The target is a Bet v I/major latex protein domain-containing protein from the BOP clade of grasses, possibly represented here by a single domain.

Target sequence: MGRAMAVDAAAAVDDGKSSWPEVVGWDGFTAMIKIKADRQDVTIEFHAVGDNVAPDEDDHRVRIFLEHHVVAQTPVVG

The starting design is an 83-residue minibinder: MPKFEFLDVVKASDGSHHLVFKYRGVYFGALFKDGKLKLKGLPKLSRKPTKEEIREAIKFLKKLKVKPEDTPEDVAKKFLAAQ

Predicted starting complex, target first:
Amino acid sequence: MGRAMAVDAAAAVDDGKSSWPEVVGWDGFTAMIKIKADRQDVTIEFHAVGDNVAPDEDDHRVRIFLEHHVVAQTPVVG
Amino acid sequence: MPKFEFLDVVKASDGSHHLVFKYRGVYFGALFKDGKLKLKGLPKLSRKPTKEEIREAIKFLKKLKVKPEDTPEDVAKKFLAAQ
Repeated sequence: MGRAMAVDAAAAVDDGKSSWPEVVGWDGFTAMIKIKADRQDVTIEFHAVGDNVAPDEDDHRVRIFLEHHVVAQTPVVG
Repeated sequence: MPKFEFLDVVKASDGSHHLVFKYRGVYFGALFKDGKLKLKGLPKLSRKPTKEEIREAIKFLKKLKVKPEDTPEDVAKKFLAAQ
């Protein structure tokens, strides 16, 4: 099927995964690998819970907030 | 011989470098430290590897002959050349 030609509104209708609730409680490394396997176009930022982060948004970034090397909240694109 | 699929050499949150690859549908990681690659499991990403798959992965990693002076990029190149 020619869905490849349709880099279109289907991608814009959010065909890409943008949230990883399933990795909460995982070690940060394994979570990073899962996220990059699902979305090869994103970069990963690691932060401690409570870190001040820039209030900007980036469609190609996933922030992972860790508590003792464990993912503490749902990583999301932004 | 089944292929070892290179995925990446990633930097973990603690700054350590890890080779990530797939073999027979199983994800593996290998900590790169002191000129050695130490295999580790990634159990949430795929099924548990068999004992044979573990032995084959260790044998493949030994073939890479990584050295203490190798960069992460050198490790990636050695992996790809050993296909």

The target's site combines helical residues (F29, T30, M32, I33, K36), strand residues (I44, F46, H47, A48) and loop residues (W26, D27, D51, H69). All structures and outcomes here are model predictions, untested by experiment. Each trial edits the binder and is compared with the running best, initially the starting design.

Trial 1 makes A12E and Y27W. Binder A12, on strand 1, rests against target F29, while Y27, on strand 3, grazes target A37. When these edits are introduced, predicted binding declines. The variant has no reliable placement, though a charge beside the F29 ring may be unwelcome.

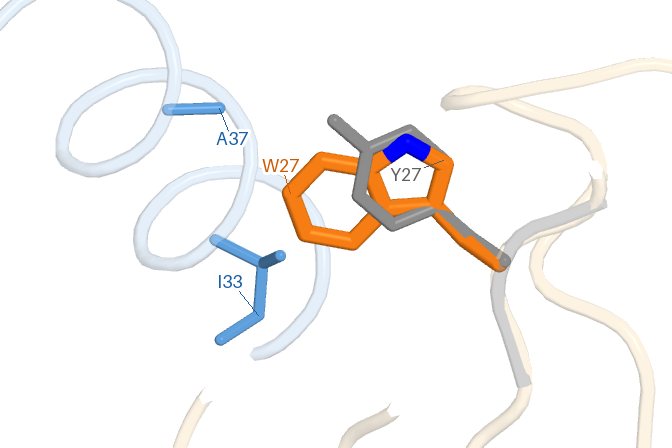
Y27W overlaid on the earlier pose near target I33 and A37, with the old side chain gray, the new one orange and target residues blue. The close-ups each come from a single predicted structure, whose polar contacts are dashed; the description keeps to bonds found in a majority of the models.

Trial 2 makes H18S and G41P. Binder H18, on strand 2, packs against target F29, and G41, on strand 4, has no lasting contact. The pair greatly boosts predicted affinity, and both edits carry forward. S18 meets target F29 and F46 and hydrogen-bonds to H69. The binder shifts: its D8 reaches target M32, its V10 trades F29 and I33 for I44 and F46, and its S13 stops packing against F46. The smaller serine may permit this seating, though proline could also contribute.

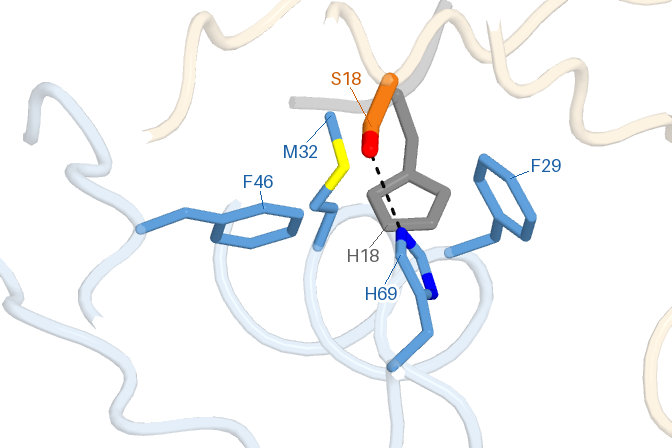
H18S near target F29, M32, F46 and H69, with the old binder overlaid on the new pose.

Trial 3 makes D8E, S18A and L19I. Binder D8, on strand 1, contacts target M32, S18 hydrogen-bonds to H69, and L19, on strand 2, brushes F29. The predicted effect on binding is a reduction. Binder E8 additionally reaches target K36, and I19 still brushes F29. A18 keeps the packing against F29 and F46 but lacks a hydroxyl for H69, a plausible cost.

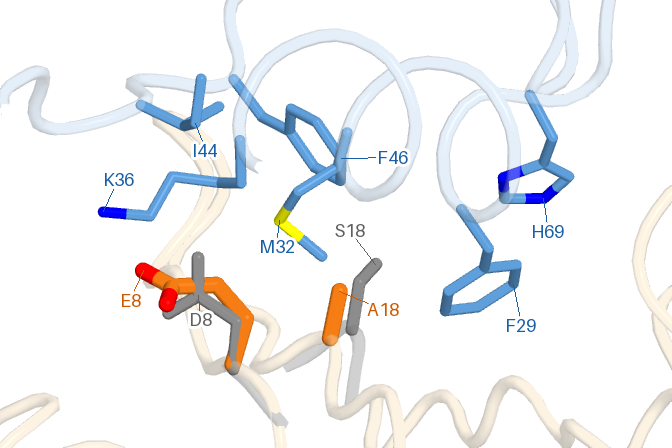
S18A and D8E near target F29, M32, K36, F46 and H69.

Trial 4 makes V10M and G29I. Binder V10, on strand 1, sits against target M32, I44, E45 and F46, while G29, on strand 3, skims F29. The computed result is much weaker binding. No dependable pose emerges, and either larger side chain could crowd the interface.

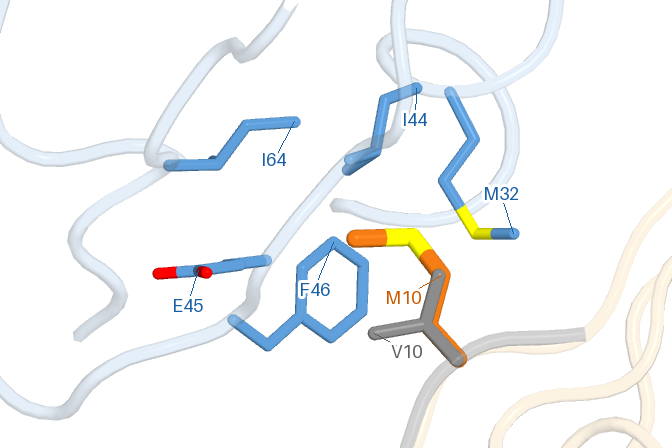
V10M overlaid on the earlier pose near target M32, I44, E45 and F46.

Trial 5 makes S13L, L19V and L45D. In the binder's loops, S13 hydrogen-bonds to target D51 and L45 lies against T30 and I33; binder L19 grazes F29. Following these edits, the complex shows severely impaired predicted binding. Its arrangement is uncertain, but losing a hydroxyl and placing a carboxylate beside target I33 are both likely liabilities.

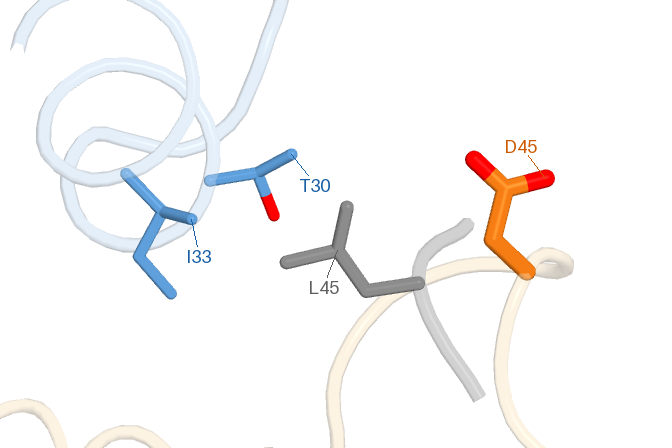
L45D overlaid on the earlier pose near target T30 and I33.

Trial 6 makes L19Q and A30Q. Binder L19 and A30, on strands 2 and 3, only skim target F29. When both become glutamine, predicted binding falls sharply. No trustworthy pose remains. Such faint contacts explain little, and the polar replacements may instead disturb the binder's fold.

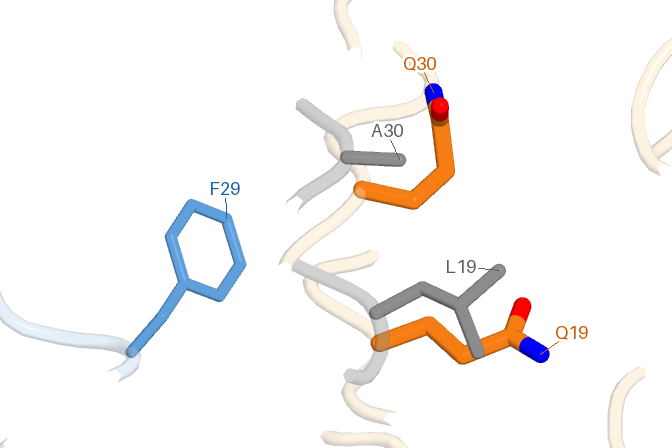
L19Q and A30Q near target F29.

Trial 7 makes A12L and S18Q. Binder A12 lightly touches target F46, while S18 contacts F29, F46 and H69. These edits badly compromise predicted affinity. The variant cannot be placed reliably, perhaps because longer side chains hold the sheet away from the target's aromatic rings.

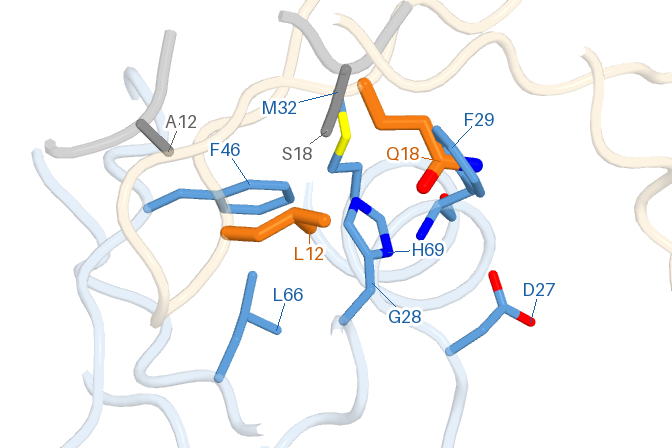
S18Q and A12L overlaid on the earlier pose near target F29, M32, F46 and H69.

Trial 8 makes A12F and A30I. These binder alanines brush target F46 and F29, respectively. The modelled effect on binding is a large reduction. The pose is unresolved, and extra hydrophobic bulk may simply have nowhere to go.

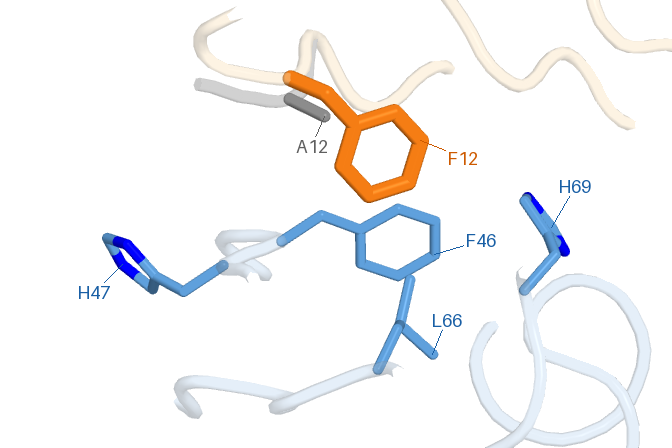
A12F overlaid on the earlier pose near target F46, H47, L66 and H69.

Trial 9 makes V10F, S18Y and G29A. Binder V10 and S18 flank target F46, and binder G29 grazes target F29. The computation gives far weaker binding. No convincing complex forms, plausibly because the new rings need more room than valine and serine occupy.

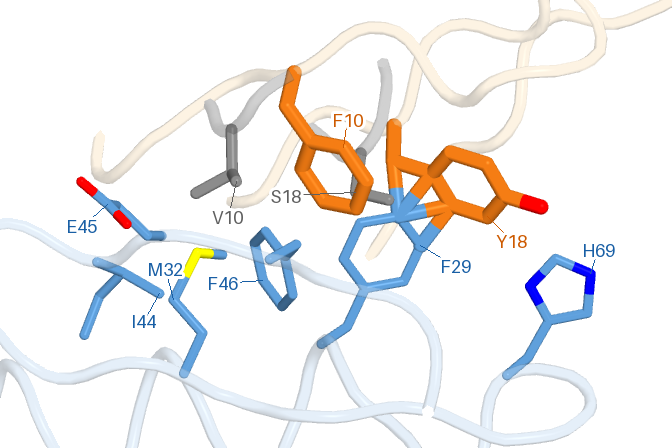
V10F and S18Y near target F29, M32, I44 and F46.

Trial 10 makes S18Y and L42P. Binder S18 hydrogen-bonds to target H69, and loop residue L42 leans on F29. After these edits, modelled binding is greatly impaired. Y18 packs against target F29, M32 and F46 without that bond, and P42 has no stable contact. The pose shifts: binder Y27 gains target A37 and binder P43 gains T30 and I33, but binder D8, V20 and K44 lose M32, F29 and W26, respectively. The new packing apparently cannot offset the losses.

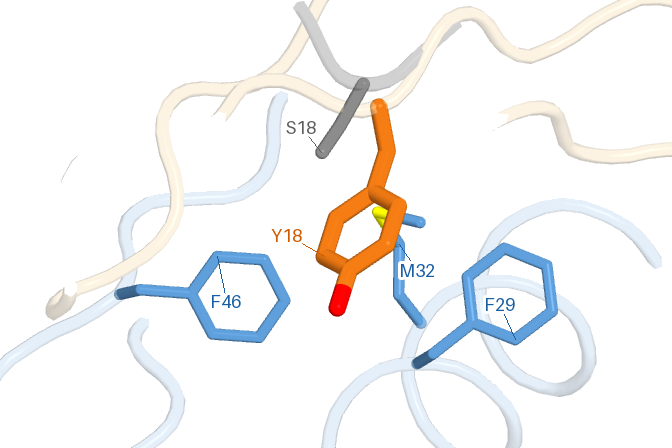
S18Y near target F29, M32 and F46, with the old binder overlaid on the new pose.

Trial 11 makes L7R and A12Y. On binder strand 1, L7 skims target I33 and A12 skims F46. With these edits in the running best, predicted binding drops steeply. The placement is unreliable; either charge near I33 or bulk near F46 could be responsible.

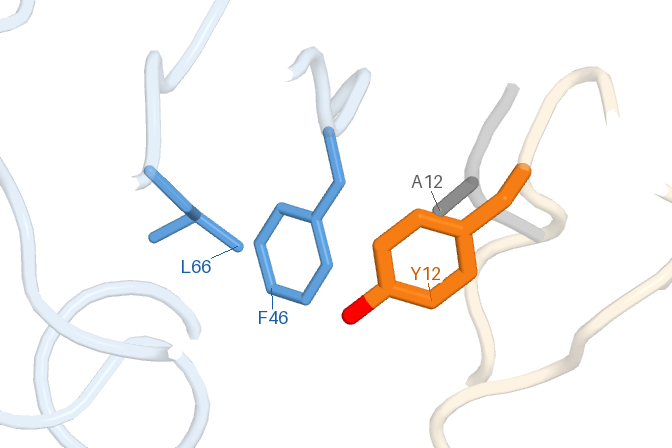
A12Y near target F46 and L66.

Trial 12 makes S13E, Y27F and K40R. Binder S13 hydrogen-bonds to target D51, Y27 brushes I33, and K40, on strand 4, brushes D27 and F29. The combination heavily compromises predicted affinity. No clear pose emerges. The latter edits are conservative, so repulsion between binder E13 and target D51 is a reasonable suspect.

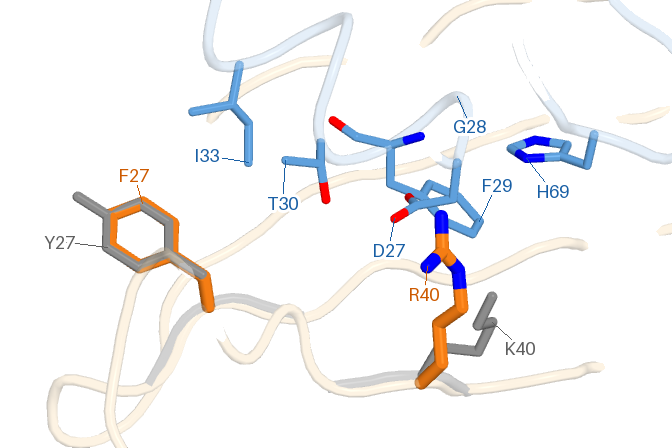
Y27F and K40R overlaid on the earlier pose near target D27, F29 and I33.

Trial 13 makes V20I, L31Y and L42F. Binder V20, on strand 2, nestles against target F29, M32 and I33. Binder L31, on strand 3, grazes F29 and H69, and L42 rests on F29. The predicted effect on binding is a major reduction. The complex is poorly defined, possibly because the enlarged residues crowd target F29.

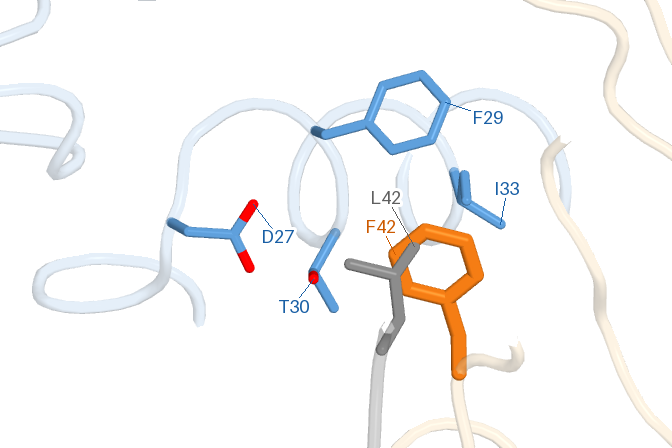
L42F near target D27, F29, T30 and I33.

Trial 14 makes V10I and G29I. Binder V10 contacts target M32, I44, E45 and F46, and binder G29 skims target F29. Computed binding is much weaker. Again there is no dependable pose. Even this modest change to valine may not fit, but G29I, shared with trial 4, could explain both results.

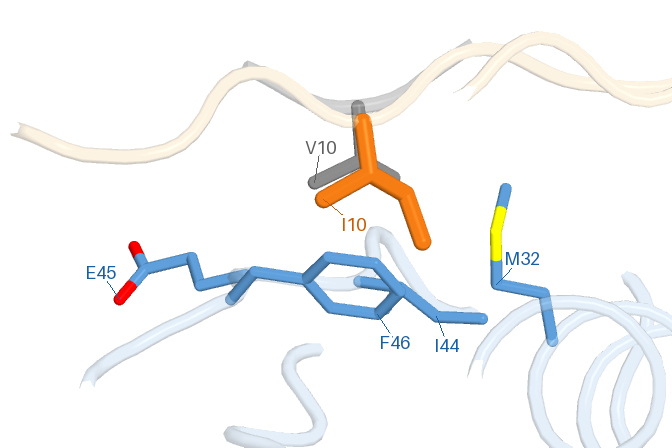
V10I overlaid on the earlier pose near target M32, I44, E45 and F46.

Trial 15 makes V20T, F32W and K59E. Binder V20 packs against target F29, M32 and I33, while binder F32 (strand 3) and K59 (helix 1) make no lasting contact. Following these edits, the complex shows improved predicted binding, and all three carry forward. T20, shaped much like valine, keeps the same partners, binder W32 and E59 stay off the interface, and binder A12 settles against target F46. The contacts do not reveal which edit helps.

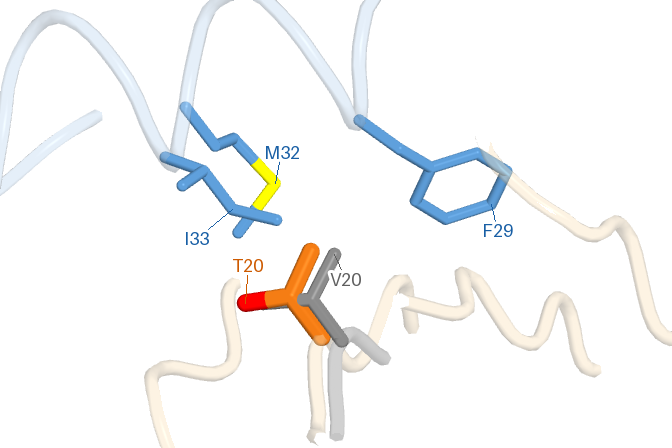
V20T near target F29, M32 and I33.

Trial 16 makes A12S, Y27L and L31D. Binder A12, Y27 and L31 rest against target F46, I33 and H69, respectively. When these edits are introduced, predicted binding declines steeply. L27 keeps target I33, and D31 meets F29 and hydrogen-bonds to H69, but S12 only grazes F46. Binder S13 loses its backbone hydrogen bond with F46, and binder K44 leaves target W26 and T30. Added polarity beside the aromatic rings may cost more than the new bond supplies.

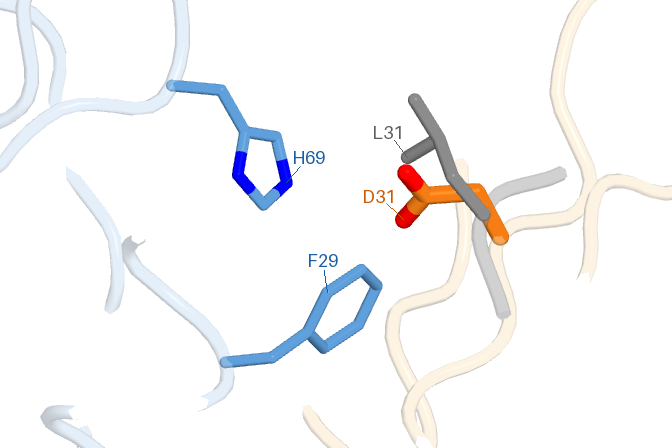
L31D near target F29 and H69.

The best design overall comes from trial 15. It carries H18S, V20T, F32W, G41P and K59E, has a confidently modelled interface, and is predicted to bind far better than the start.

Final sequence: MPKFEFLDVVKASDGSHSLTFKYRGVYFGALWKDGKLKLKPLPKLSRKPTKEEIREAIEFLKKLKVKPEDTPEDVAKKFLAAQ

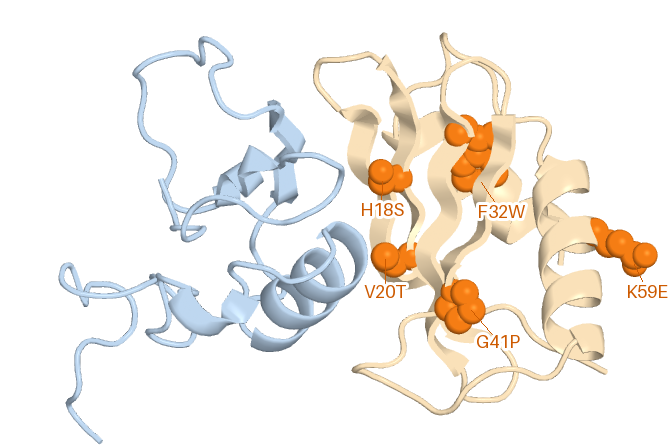
The final complex, with the target pale blue, the binder pale orange and side chains that differ from the start as orange spheres.

For this target, the predictions favor a sheet of compact side chains against its hydrophobic F29, M32, I33, I44 and F46. Binder V10 covers M32, I44 and F46, A12 and S18 fit against F46, and S18 and T20 meet F29, with T20 also covering M32 and I33. The hydrogen bond from binder S18 to target H69 is not evident in the final model, so small size may matter more there. Binder S13 supplies a backbone hydrogen bond to target F46 and a polar partner for D51.

Around this center, the models favor longer side chains with nonpolar surface: binder L7, Y27 and L45 on target I33, K40 and L42 on F29, L31 on H69, and K44 on W26 and T30. Binder D8 sits by target M32 and K36.

The predictions discourage added bulk at binder positions 10, 12, 18, 29 and 30, a polar residue at 12, and acidic residues at 13, 31 or 45. Because every trial combines edits, these preferences are inferences from the overall pattern.